Scientist: The target is a CHAP domain-containing protein from Pedobacter chitinilyticus: MRGSQASDGWPKIFDNVALQTWQQVTDNIKVGDVVLYLREGANGPNTLAHSGRVVGVDARGKATLISSKMGIYQIITHHPRDIPVSYGSNQANYTATNGITYPSRIYFRKK

The starting antibody Fv, numbered sequentially along its heavy (HC) and light (LC) chains, is: VH: QVQLQQSGPELEKPGASVKISCKASGYTSTNGVMNWVKQSHGKSLEWIGLIIIRYDIASYNQKFRGKATLTVDKSSSTAYMDLLSLTSEDSAVYFCARRDSSSSSLAYWGSGTPVTVSS VL: DIELTQSPAIMSASPGEKVTMTCSASSSLDDIHWYQQKSGTSPKRWIYDTSNLASGVPGRFSGSGSGNSYSLTISSVEAEDDATYYCQQSDDLPFTFGSGTKVEIK

Colleague: Every structure, gain and loss here is computed rather than measured.

Scientist: Does HC p.Asp56Ser/p.Ala58Val/p.Ser59Asp weaken or strengthen the binder's grip?

Colleague: The predicted grip weakens. HC positions 56 and 58 keep their backbone hydrogen bonds, but Asp59 loses serine's contact with target Leu48, and the binder shifts. A charge may be unwelcome beside that leucine.

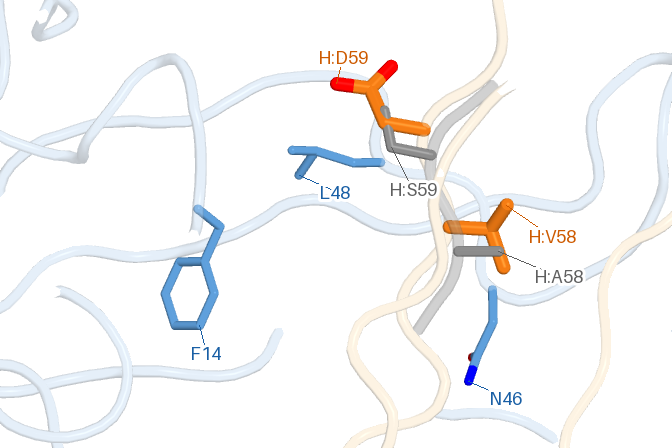
HC p.Ala58Val/p.Ser59Asp, old side chains gray and new ones orange, with target Phe14, Asn46 and Leu48 in blue. These views use one predicted model apiece and draw its polar contacts as dashes; the text counts only contacts that most of the models share.

Scientist: Does HC p.Arg99Ile/p.Ser104Thr with LC p.Asp92His outperform the baseline?

Colleague: Yes, it is predicted to, and it becomes the baseline. HC position 99 gives up its salt bridge to target Asp15, but HC Thr104, a methyl group larger than serine, now rests against that aspartate. LC His92 meets target Gln5, and HC Tyr55 gains target Val17. The added packing may outweigh the lost charge pair.

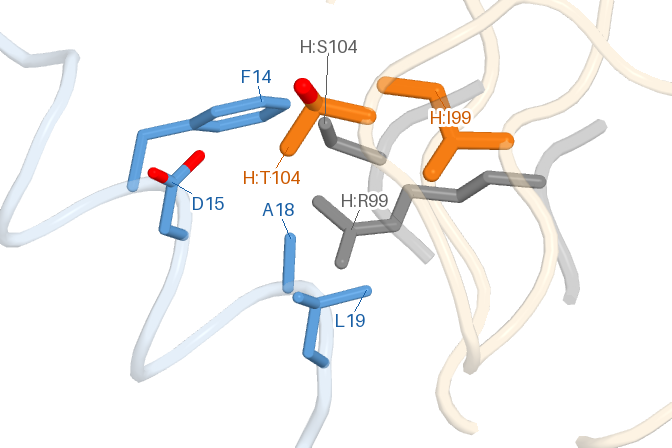
HC p.Arg99Ile/p.Ser104Thr with target Asp15, Ala18 and Leu19.

Scientist: What would you expect from HC p.Ile52Thr/p.Tyr55Phe with LC p.Phe95Tyr?

Colleague: Weaker predicted binding. The binder moves, HC Thr52 trades target Val17 for Leu19, and HC Phe55 keeps target Phe108 but loses Val17 and Gln24. LC Tyr95 leaves target Phe14. Thinner hydrophobic coverage is a plausible cause.

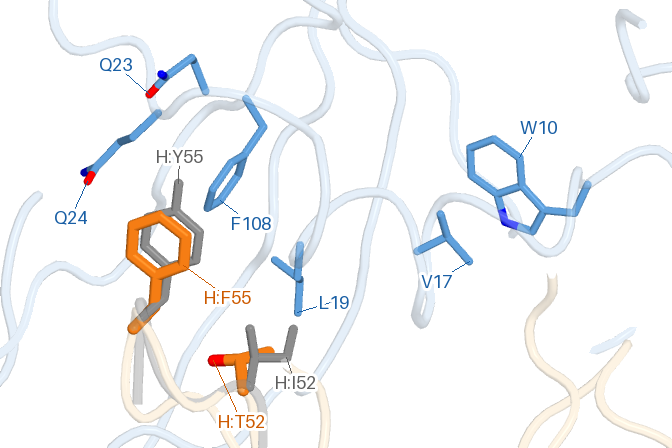
HC p.Ile52Thr/p.Tyr55Phe with target Val17, Leu19, Gln24 and Phe108.

Scientist: Does HC p.Leu50Arg/p.Ile57Leu/p.Ser103Leu tighten or loosen the grip?

Colleague: It loosens greatly in the prediction, with no reliable placement. In the baseline, HC Leu50 touches target Phe14, and HC Ile57 touches target Leu38 and Ile106. Arginine probably suits this greasy surface poorly, though its effect isn't isolated.

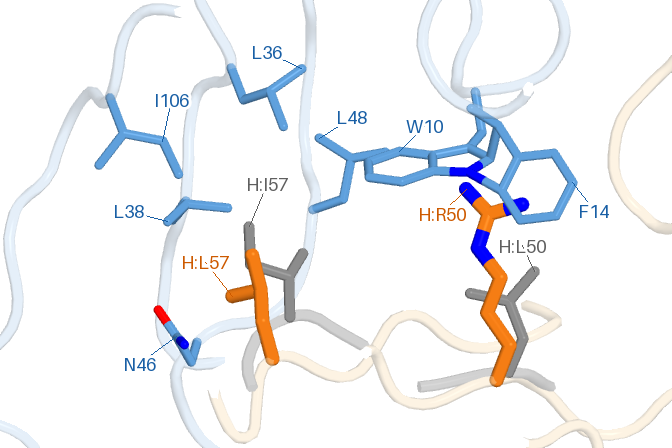
HC p.Leu50Arg/p.Ile57Leu overlaid on the baseline pose, with target Phe14, Leu38 and Ile106.

Scientist: Is HC p.Val33Asp/p.Asp56Ser with LC p.Leu93Gln better than the baseline?

Colleague: No, it is predicted to underperform. HC Val33 sits against target Phe14 and Ala18, and LC Leu93 against target Trp10. Their polar replacements lose these contacts as the binder shifts, suggesting this surface prefers nonpolar partners.

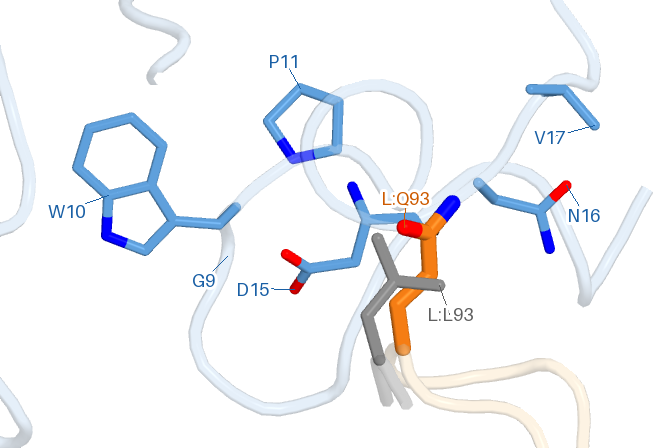
LC p.Leu93Gln with target Trp10 and Asp15.

Scientist: What should HC p.Tyr55Glu with LC p.Ser28Asn/p.Ser90Phe do to binding?

Colleague: I'd expect much weaker binding, and no dependable pose emerges. The HC Tyr55 ring lies against target Val17, Gln24 and Phe108, whereas the two LC serines make little contact. Swapping that ring for a charge is the likeliest cause.

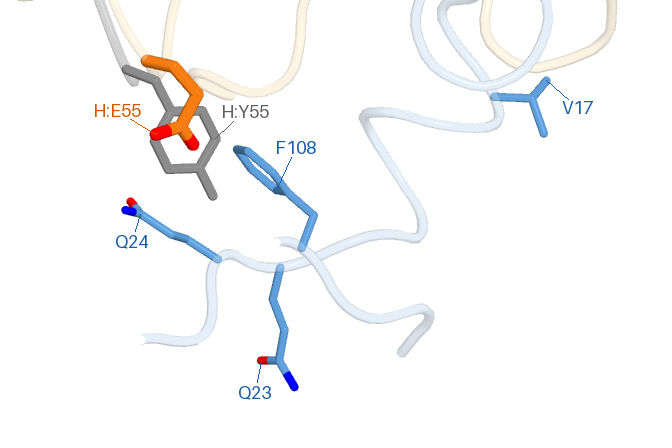
HC p.Tyr55Glu with target Val17, Gln24 and Phe108.

Scientist: Does HC p.Ser29Phe/p.Asn31Met/p.Tyr55Glu strengthen or weaken the hold?

Colleague: The computed hold weakens sharply, again without a trustworthy pose. Baseline HC Asn31 contacts target Gln20, which HC Ser29 only grazes. Both mutants carrying HC Glu55 fare badly, which points toward the lost tyrosine without proving it.

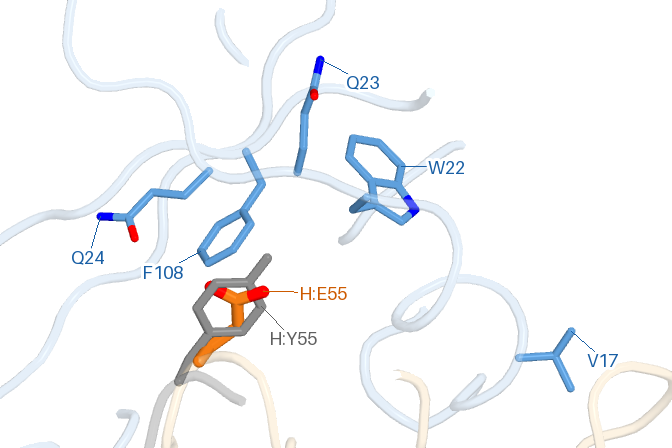
HC p.Tyr55Glu with target Val17, Trp22, Gln24 and Phe108.

Scientist: Does HC p.Ala58Arg with LC p.Ile32Val/p.Phe95Tyr beat the baseline?

Colleague: Yes, in the prediction, and all three mutations carry forward. LC Tyr95 exchanges packing against target Phe14 for a hydrogen bond to Asp15, which it doesn't form in the earlier Tyr95 mutant, so context seems to matter. HC Arg58 keeps the backbone pairing with target Asn46 and Leu48, and LC Val32 makes no lasting contact.

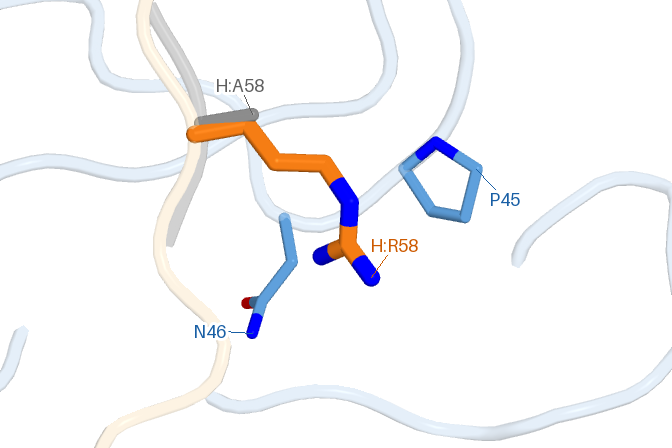
HC p.Ala58Arg with target Pro45 and Asn46.

Scientist: What do you expect of HC p.Thr104Ser with LC p.Asp30Leu/p.Tyr95Phe?

Colleague: Lower predicted affinity. LC Leu30 touches target Arg2 but cannot keep aspartate's salt bridge to target Lys12, and LC Phe95 loses the hydrogen bond to target Asp15. HC Ser104 slips off target Asp15 and Leu19 as the pose changes. Any of these losses could contribute.

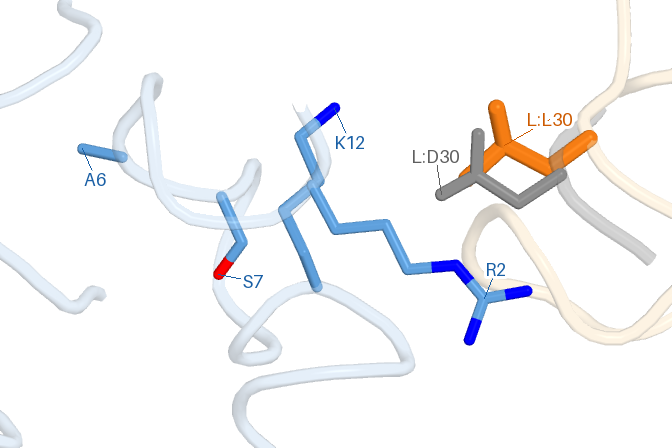
LC p.Asp30Leu with target Arg2 and Lys12.

Scientist: Does HC p.Ile57Phe/p.Arg58Met with LC p.Leu93Gly weaken or strengthen the grip?

Colleague: The modelled grip is far weaker, and the placement uncertain. Phenylalanine may crowd the spot HC Ile57 fills beside target Leu38 and Ile106, while glycine removes the LC Leu93 side chain that now meets target Phe14.

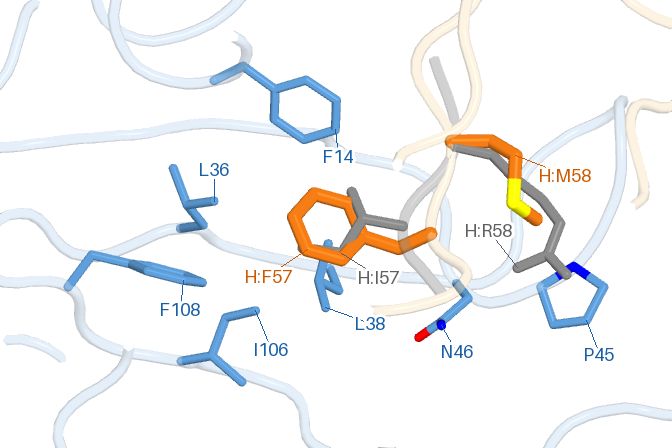
HC p.Ile57Phe/p.Arg58Met with target Leu38, Asn46 and Ile106.

Scientist: Would HC p.Leu50Ile/p.Ile57Met/p.Ser101Asn outperform the baseline?

Colleague: No, its predicted binding is worse. HC Ile50 retains target Phe14, and HC Asn101 only brushes target Leu19, as serine does. HC Met57 keeps target Leu38 and gains Phe14 and Leu36, but loses Ile106. A branched shape may matter more here than a long, flexible reach.

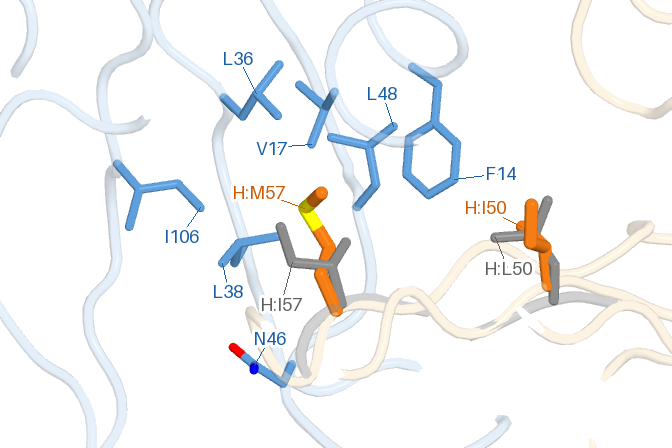
HC p.Leu50Ile/p.Ile57Met with target Phe14, Leu36, Leu38 and Ile106.

Scientist: How should HC p.Thr104Ser with LC p.Leu29Val/p.His92Ser affect binding?

Colleague: It is expected to weaken it. HC Ser104 loses threonine's packing against target Asp15 and Leu19, while both LC positions make little contact before or after. The binder shifts, trading contacts at target Val17 and Ala18 for others nearby, so threonine may help seat it on that helix.

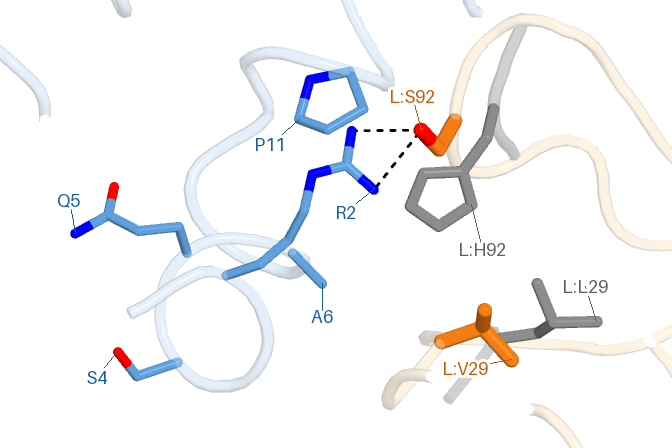
LC p.Leu29Val/p.His92Ser with target Ser4, Gln5, Ala6 and Pro11.

Scientist: Does HC p.Arg58Ala/p.Ile99Arg/p.Thr104Ser loosen or tighten the hold?

Colleague: The predicted hold is much looser, with no credible pose. These reversions remove HC Thr104 from target Asp15 and Leu19, and restoring HC Arg99, once that aspartate's salt-bridge partner, apparently doesn't compensate.

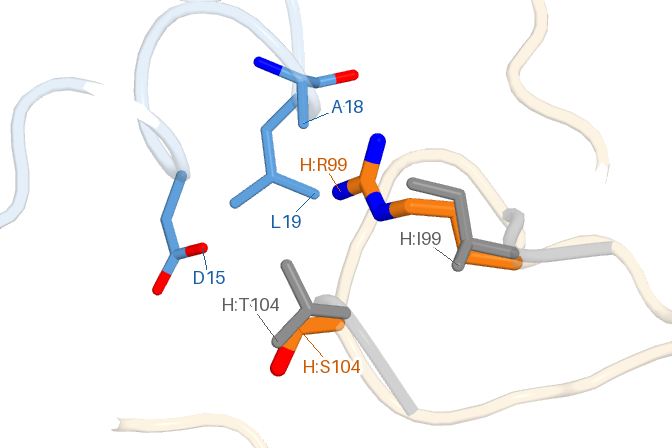
HC p.Ile99Arg/p.Thr104Ser overlaid on the baseline pose, with target Asp15, Ala18 and Leu19.

Scientist: Is HC p.Asp56Asn/p.Arg58Ala/p.Thr104Val an improvement on the baseline?

Colleague: No, it is computed to be far worse. Yet all three positions keep their contacts. Elsewhere, HC Ile52 loses target Ala18, and HC Gly66 its backbone hydrogen bond to target Asn43, but the contacts don't readily explain so large a drop.

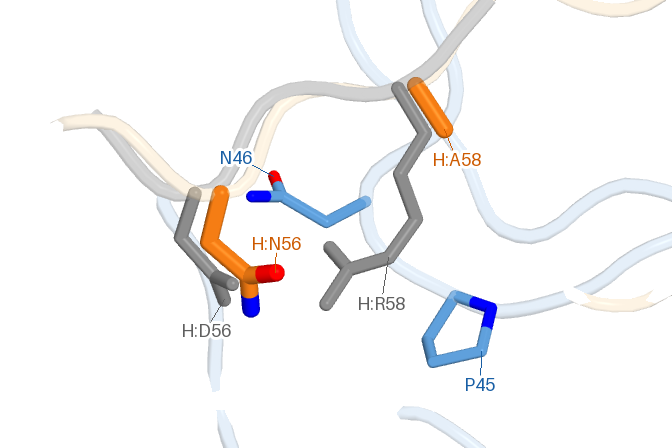
HC p.Asp56Asn/p.Arg58Ala with target Pro45 and Asn46.

Scientist: What would HC p.Leu50Val with LC p.Asp31Ser/p.Ser90Asn do to binding?

Colleague: It is predicted to strengthen it, and this mutant becomes the baseline. The smaller HC Val50 still meets target Phe14, and HC Ser59 gains contact with target Leu48. LC position 31 still lacks a steady contact, and LC position 90 still grazes target Asp15. A closer fit is possible, but no single mutation can be credited.

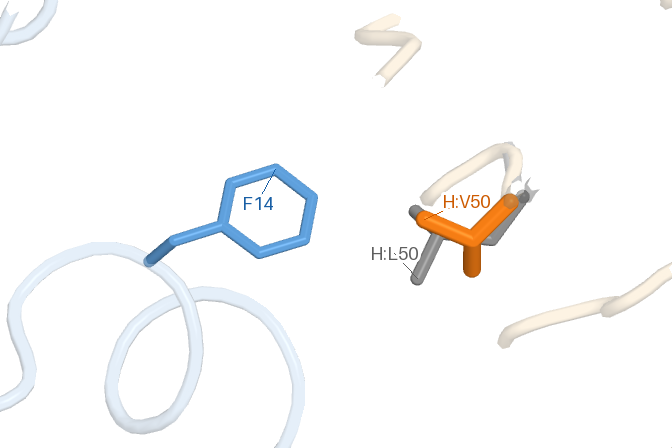
HC p.Leu50Val with target Phe14.

Scientist: Which design is best overall?

Colleague: That latest baseline, predicted to be far better than the start. It carries HC p.Leu50Val/p.Ala58Arg/p.Arg99Ile/p.Ser104Thr and LC p.Asp31Ser/p.Ile32Val/p.Ser90Asn/p.Asp92His/p.Phe95Tyr.

Its sequence is: VH: QVQLQQSGPELEKPGASVKISCKASGYTSTNGVMNWVKQSHGKSLEWIGVIIIRYDIRSYNQKFRGKATLTVDKSSSTAYMDLLSLTSEDSAVYFCARIDSSSTSLAYWGSGTPVTVSS VL: DIELTQSPAIMSASPGEKVTMTCSASSSLDSVHWYQQKSGTSPKRWIYDTSNLASGVPGRFSGSGSGNSYSLTISSVEAEDDATYYCQQNDHLPYTFGSGTKVEIK

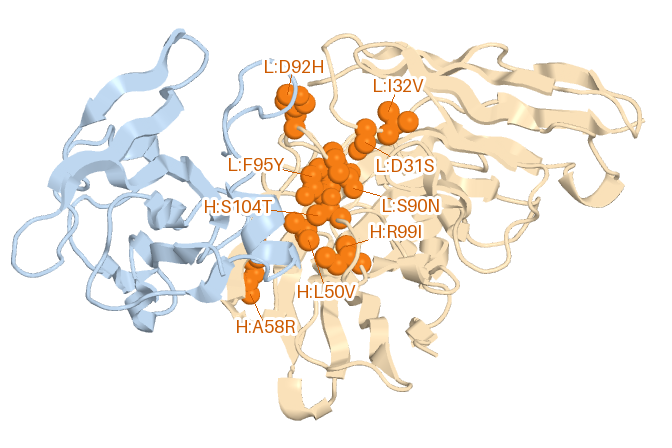
The final complex, target pale blue and binder pale orange, with side chains changed from the start as orange spheres.

Scientist: What does this target want from a binder?

Colleague: The predictions favor well-fitted nonpolar side chains: HC Val33, Val50 and Ile52 and LC Leu93 over the target helix bearing Phe14, Val17 and Ala18, aromatic HC Tyr55 against target Val17, Gln24 and Phe108, and branched HC Ile57 on target Leu38. HC positions 56 and 58 add backbone bonds at target Asn46 and Leu48, while the HC framework holds target Asn43.

Around these, they favor acidic LC Asp30 and Asp91 beside target Lys12, the LC Tyr95 hydroxyl at target Asp15, and HC Thr104 against target Asp15 and Leu19. HC Arg58 also looks worth keeping, although its backbone contacts don't explain why.

They disfavor mutants that put charges at HC positions 33, 50, 55 or 59, reshape HC Ile57, or replace HC Thr104. Because the mutations come in groups, each single-position preference remains an inference.